A phenylalanine on a loop of the target, with a second one next to it, is the landmark of this binding site: in the starting model, side chains from all three helices of a 66-residue minibinder gather around its ring. The target is a methyltransferase small domain-containing protein from unclassified Candidatus Micrarchaeota, possibly one domain of the full protein.

Target sequence: MAVYFESLEFELLAPNAKIQILTPKRQKFEVFEDVYPPSEESFLLAKYARKLKGKILEIGCGCGFLSVINAQENRENEVIGVDVNEEAVRNAKENAKRNGVKNCVFVEGNLFRGINGKFDWIISNPPYLPTAKNEKLHGKINLAFDGGKDGRKVIDRLVQEAGEHLKEEGGLLLLDSSLDDTNKTVKMLKEEGFAVEVLEKERHFFEELSVLKAVKVL

Starting binder: MLEELFKLLRELFKEKKEKKEEVFKKLVELAYKEGKKQGLNEEELRRSVNKPYTYYIIALKEEKKQ

Modelled complex:
Amino acid sequence: MAVYFESLEFELLAPNAKIQILTPKRQKFEVFEDVYPPSEESFLLAKYARKLKGKILEIGCGCGFLSVINAQENRENEVIGVDVNEEAVRNAKENAKRNGVKNCVFVEGNLFRGINGKFDWIISNPPYLPTAKNEKLHGKINLAFDGGKDGRKVIDRLVQEAGEHLKEEGGLLLLDSSLDDTNKTVKMLKEEGFAVEVLEKERHFFEELSVLKAVKVL
Amino acid sequence: MLEELFKLLRELFKEKKEKKEEVFKKLVELAYKEGKKQGLNEEELRRSVNKPYTYYIIALKEEKKQ
Repeated sequence: MAVYFESLEFELLAPNAKIQILTPKRQKFEVFEDVYPPSEESFLLAKYARKLKGKILEIGCGCGFLSVINAQENRENEVIGVDVNEEAVRNAKENAKRNGVKNCVFVEGNLFRGINGKFDWIISNPPYLPTAKNEKLHGKINLAFDGGKDGRKVIDRLVQEAGEHLKEEGGLLLLDSSLDDTNKTVKMLKEEGFAVEVLEKERHFFEELSVLKAVKVL
Repeated sequence: MLEELFKLLRELFKEKKEKKEEVFKKLVELAYKEGKKQGLNEEELRRSVNKPYTYYIIALKEEKKQ
């Protein structure tokens, strides 16, 4: 038996071993075995990600939660989701089909490798849990947790590489946690030439989540 | 406090299925104790448990319980 606390905007349905999400706008997501389900950080980021317009790139798309929502609610957008986990990519493709979304494409990839062109917005909710070698989970689900020893294994690379893939006046919408030192993230973004705005913070007993909007400064 | 959190998370993934619920209850207790100490309101406390609950659900689905 499992205990779950319902989100105000999203519902996690878990009959048997299968995880399903139904949003207030009736978007449906199935979450595959080795794919990290959307959680509080995903719901927080979605409040802002759903409003972005143009050519959108999501790094770490998971089951397609953010990409599919953005694409469905903005039919003129072009959305590309990338995940290093091939099961996540397969999962995201199925969820796009489930929601009747045709303006998004999902590909297997590591951060920006093999990504050509420039985007209006890049969205990411990178893994940020500090993990030691002996704390790793089995299977590909670990890729969604593992932020390395200081929690910054993925986010540092993301911040350093994002600017090359953004159009003039383009931006990065980023979920960050105090567990990986949000002040450091903001400092690095500024050093990479972004103006940074904290759109929202959300307190939890073990972390503070921040939604960061970083726009290129000319 | 992060030490106790990560200790419980490790236990959550390593323990037998029938013991995972007991570990999750300890995570909920930790959340309420520390959240109240930090001045979190009821909504914030409730929301703080959702991520540990997500980890609990993932742990129940892991094949290593065999």

Every structure and outcome here is a computed prediction, untested by experiment. Each variant mutates the current lead, the best binder so far, and is compared with it.

## Variant 1: E34Q

Glu34, on the binder's second helix, rests against that landmark ring, the target's Phe205. Changing it to glutamine is predicted to leave binding about the same, so the starting design remains the current lead. Gln34 keeps the contact, which suggests that the side chain's shape matters more here than its charge.

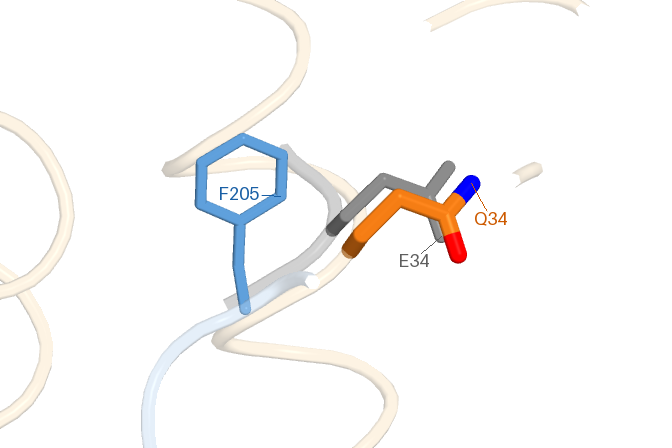
E34Q beside the target's Phe205, with the old side chain in gray, the new one in orange and target residues in blue. Dashes in these pictures mark polar contacts in a single prediction; the text counts only contacts that most of the models share.

## Variant 2: A31V

Ala31, a turn earlier on the same helix, also lies against the target's Phe205. Valine here is predicted to weaken binding and is dropped. Val31 still meets the ring, but the binder's Gln38 loses its packing on it, and the binder's Ser48 loses the target's His204. Despite new contacts elsewhere, the branched side chain probably crowds a snug spot.

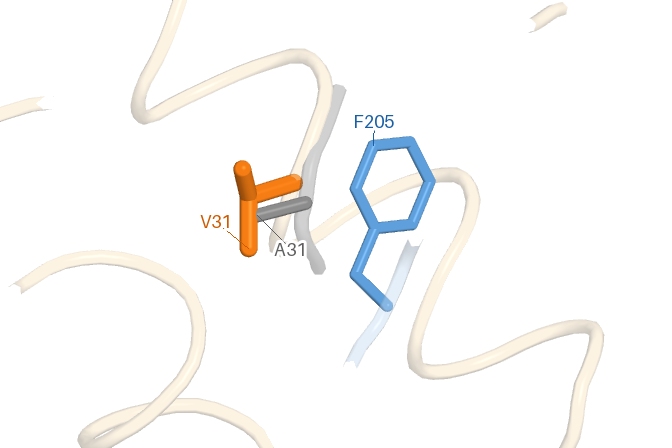
A31V next to the target's Phe205.

## Variant 3: F6V

On the binder's first helix, Phe6 packs against the target's Pro130. The mutation to valine is predicted to weaken binding, and Phe6 stays. Val6 touches the target's Phe145 instead, while the binder's Leu2, Arg47 and Ile58 lose contact with the target's Leu179, His204 and Phe145, respectively. Such scattered losses suggest that the large ring helps seat the whole binder.

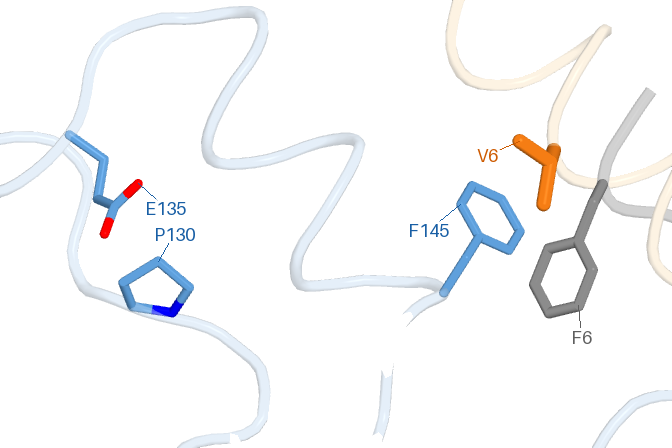
F6V with the target's Pro130, Glu135 and Phe145.

## Variant 4: Y53A

Tyr53, on the binder's third helix, lies against the target's Val3 and Leu12. Cutting it back to alanine makes no appreciable difference to predicted binding, and the current lead stands. Ala53 only grazes Leu12, but the binder's Tyr56 now packs there, perhaps making up for the missing ring.

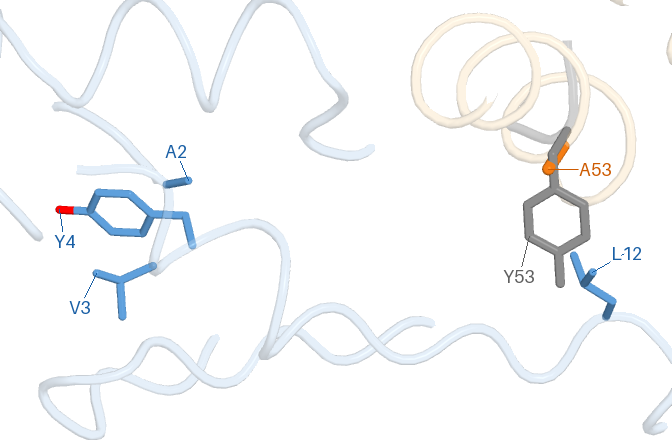
Y53A near the target's Ala2, Val3, Tyr4 and Leu12.

## Variant 5: V49I

Val49, also on the binder's third helix, has no lasting contact with the target. With isoleucine, binding is predicted to hold steady, and the mutation is not kept. Ile49 finds no regular partner either, so its extra carbon seems to add little, although the binder's Tyr56 picks up the target's Leu12.

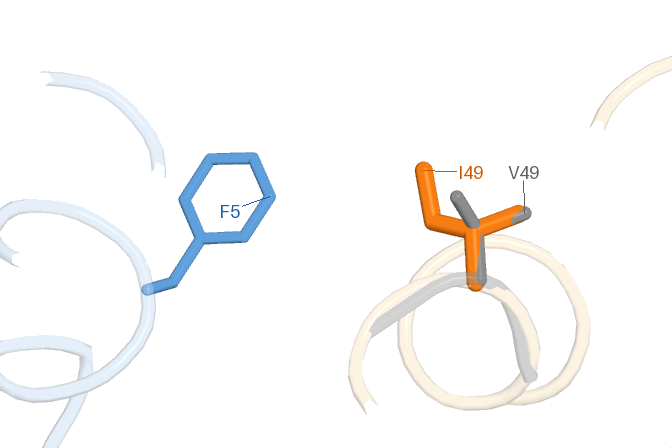
V49I and the target's Phe5.

## Variant 6: Y53S

The binder's Tyr53, which packs on the target's Val3 and Leu12, now becomes serine. This is predicted to weaken binding greatly, and the variant is discarded. The model cannot place it on the target with confidence, so there are no contacts to interpret. Since alanine is tolerated, losing the ring cannot be the whole explanation. Serine's polarity or lower helix propensity may be responsible.

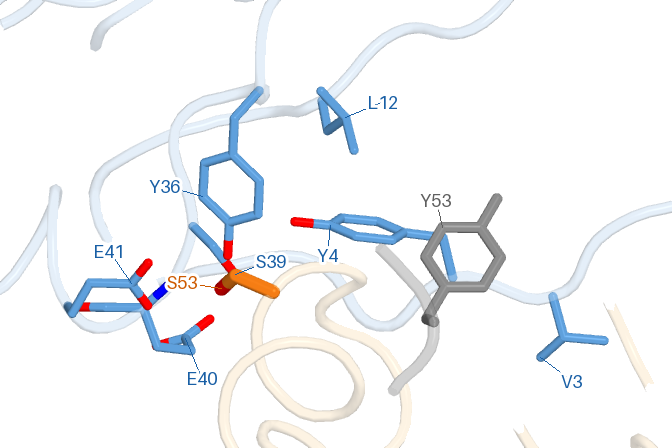
Y53S laid onto the earlier design's pose, with the target's Val3, Tyr4, Leu12, Tyr36, Ser39, Glu40 and Glu41.

## Variant 7: L5F

Leu5, on the binder's first helix, touches both of the target's neighboring rings, Phe205 and Phe206. Phenylalanine in its place is predicted to strengthen binding, and this variant becomes the current lead. The binder's Phe5 keeps both partners, its Leu2 and Pro52 now reach Phe206, and its Phe6 gains the target's Leu179. The broader aromatic side chain likely fills out the hydrophobic cluster.

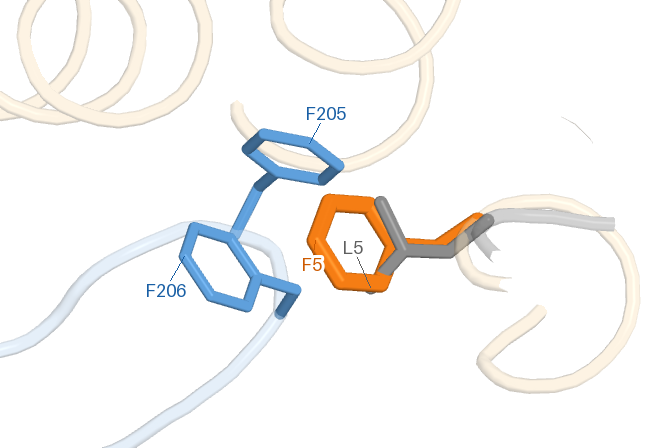
L5F against the target's Phe205 and Phe206.

## Variant 8: E62D

Late in the binder's third helix, Glu62 packs on the target's Ile141 and sits near the like charge of its Asp34. Shortening it to aspartate leaves predicted binding much as it was, and the current lead is retained. Asp62 packs on the target's Leu137 and no longer lies close to Asp34, while the binder's Gln38 loses its packing on the target's Phe205. Any relief from repulsion may be offset by that loss.

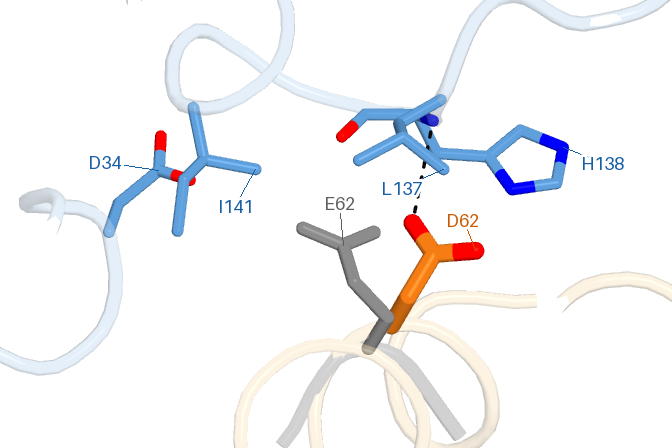
E62D among the target's Asp34, Leu137, His138 and Ile141.

## Variant 9: Q38I

Gln38, on the binder's second helix, packs on the target's Phe205 and hydrogen bonds to its backbone. Isoleucine is predicted to be roughly neutral for binding and is not adopted. Both interactions disappear, as does the contact between the binder's Pro52 and the target's Phe206. The backbone of Ile38 bonds to the target's Arg203, which may compensate.

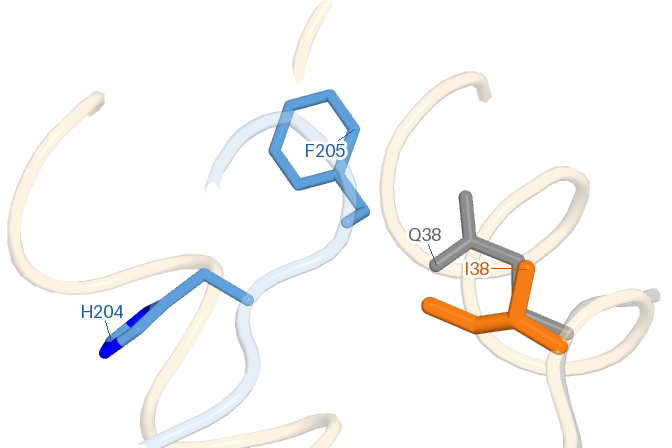
Q38I beside the target's His204 and Phe205.

## Variant 10: L40I

From the loop between the binder's second and third helices, Leu40 spans the target's Arg203, His204 and Phe205. Its isomer isoleucine is predicted to weaken binding, so leucine stays. Ile40 reaches only Phe205, and the losses elsewhere include the salt bridge from the binder's Glu44 to Arg203. Branching closer to the backbone apparently fits this stretch less well, even at equal size.

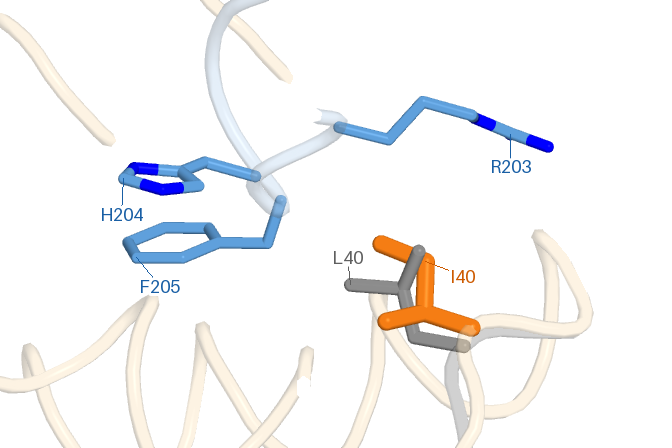
L40I along the target's Arg203, His204 and Phe205.

## Variant 11: P52V

Pro52 sits within the binder's third helix and packs on the target's Phe205 and Phe206. Replacing it with valine is predicted to strengthen binding, giving a new current lead that also carries L5F. Val52 touches only Phe205, but the binder's Lys51 gains packing on the target's Glu40 and His204, and its Glu62 on the target's His138. The binder's Thr54 loses the target's Pro37. Valine restores the backbone hydrogen bond donor that proline lacks, which may let the helix settle more favorably.

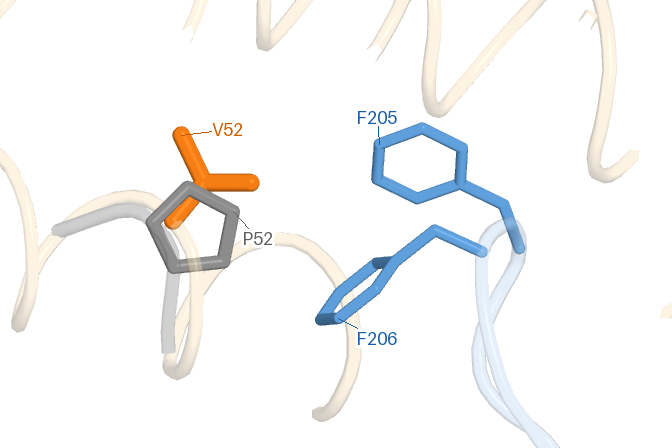
P52V with the target's Phe205 and Phe206.

## Variant 12: I58A

Ile58, on the binder's third helix, contacts the target's Tyr36, Pro37, Ile141 and Phe145. Predicted binding scarcely changes with alanine, and Ile58 is retained. Ala58 keeps only Tyr36, but the binder's Thr54 regains Pro37 and its Lys61 bonds to the target's backbone at Phe32 and Val35. These gains may balance the lost packing, so a well-connected residue is not necessarily essential.

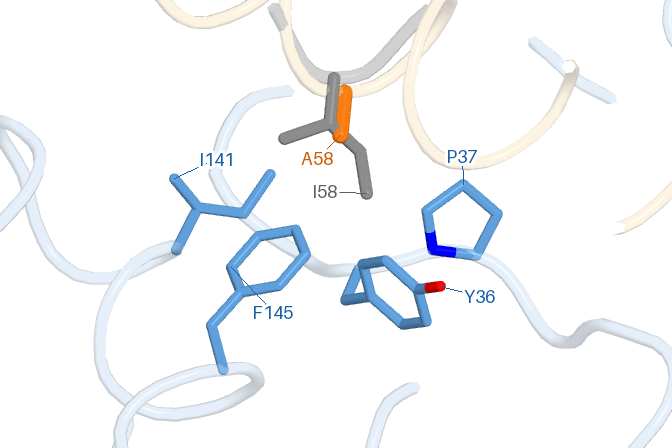
I58A among the target's Tyr36, Pro37, Ile141 and Phe145.

## Variant 13: K61M

In the current lead, the binder's Lys61 only brushes the target's Ile19, Phe32 and Glu33. Methionine is predicted neither to strengthen nor to weaken binding appreciably and is set aside. Met61 packs on Glu33, while the binder's Leu60 and Lys64 reach the target's Leu12 and the backbone of its Pro15. The loosely engaged positive charge appears dispensable.

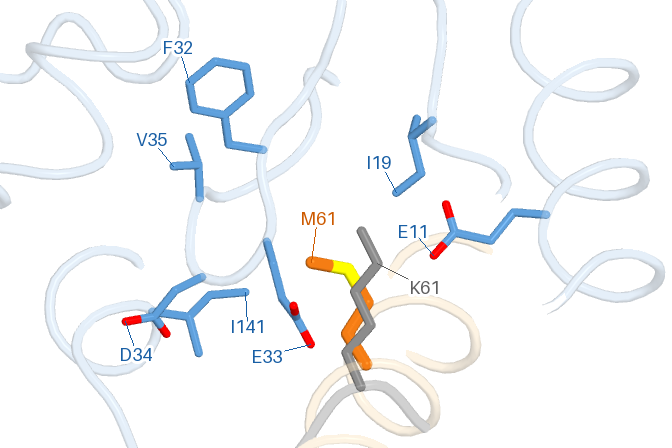
K61M near the target's Ile19, Phe32, Glu33 and Asp34.

## Variant 14: E62D

This mutation returns in a lead that contains P52V. The binder's Glu62, still near the target's Asp34, now packs on the target's His138 and bonds to its backbone. Binding is again predicted to be about unchanged, and glutamate stays. Asp62 keeps the backbone bond, adds one to the His138 side chain and packs on the target's Leu137. The contacts do not explain why this brings no gain.

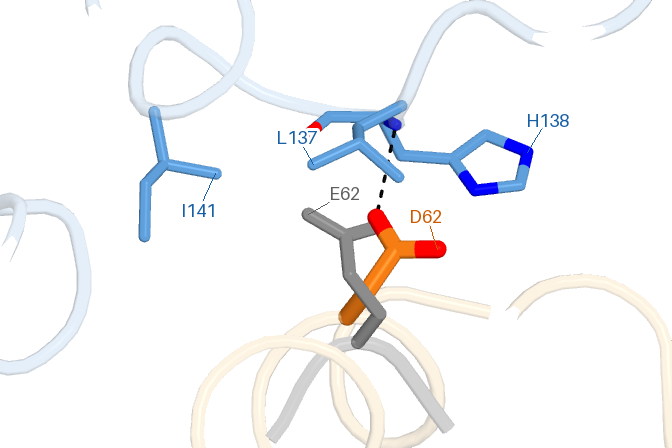
E62D with the target's Leu137, His138 and Ile141.

## Variant 15: R47K

Arg47, on the binder's third helix, packs against the target's Glu40 and Glu202 and forms salt bridges with both. Lysine has little predicted effect on binding and is not carried forward. Lys47 still packs on Glu40 and pairs with Glu202, suggesting that either positive side chain can serve this acidic patch.

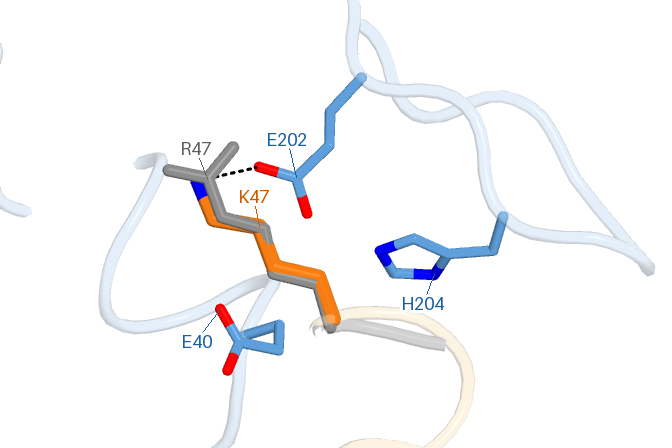
R47K beside the target's Glu40, Glu202 and His204.

## What this target wants

The best design overall is variant 11, L5F+P52V, which is predicted to bind far more strongly than the starting binder, with a confidently modelled interface.

Final binder: MLEEFFKLLRELFKEKKEKKEEVFKKLVELAYKEGKKQGLNEEELRRSVNKVYTYYIIALKEEKKQ

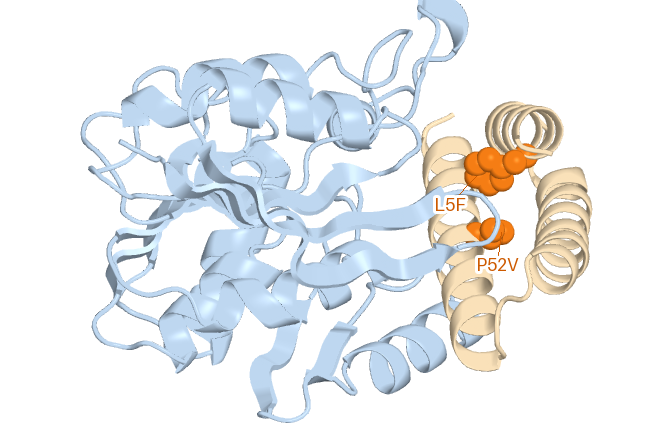
The final complex, with the target in pale blue, the binder in pale orange and the side chains that differ from the start as orange spheres.

The predictions favor a closely fitted hydrophobic cluster around the target's Phe205 and Phe206. On the binder, that means phenylalanine at position 5, a small alanine at 31, leucine at 40 and valine rather than proline at 52. The binder's Phe6 extends the packing to the target's Pro130 and Leu179.

Charge pairs accompany this cluster in the model. The binder's Lys51 meets the target's Glu41 and Glu207, its Arg10 meets the target's Glu135, and its Glu44 meets the target's Arg203, though none of these binder residues is mutated here. At binder position 47, arginine and lysine both suit the nearby glutamates.

Binder positions 34, 38, 49, 58, 61 and 62 tolerate the substitutions tried, without predicted benefit. The changes to avoid are valine at 6 or 31, isoleucine at 40 and, above all, serine at 53, where tyrosine and alanine are both acceptable.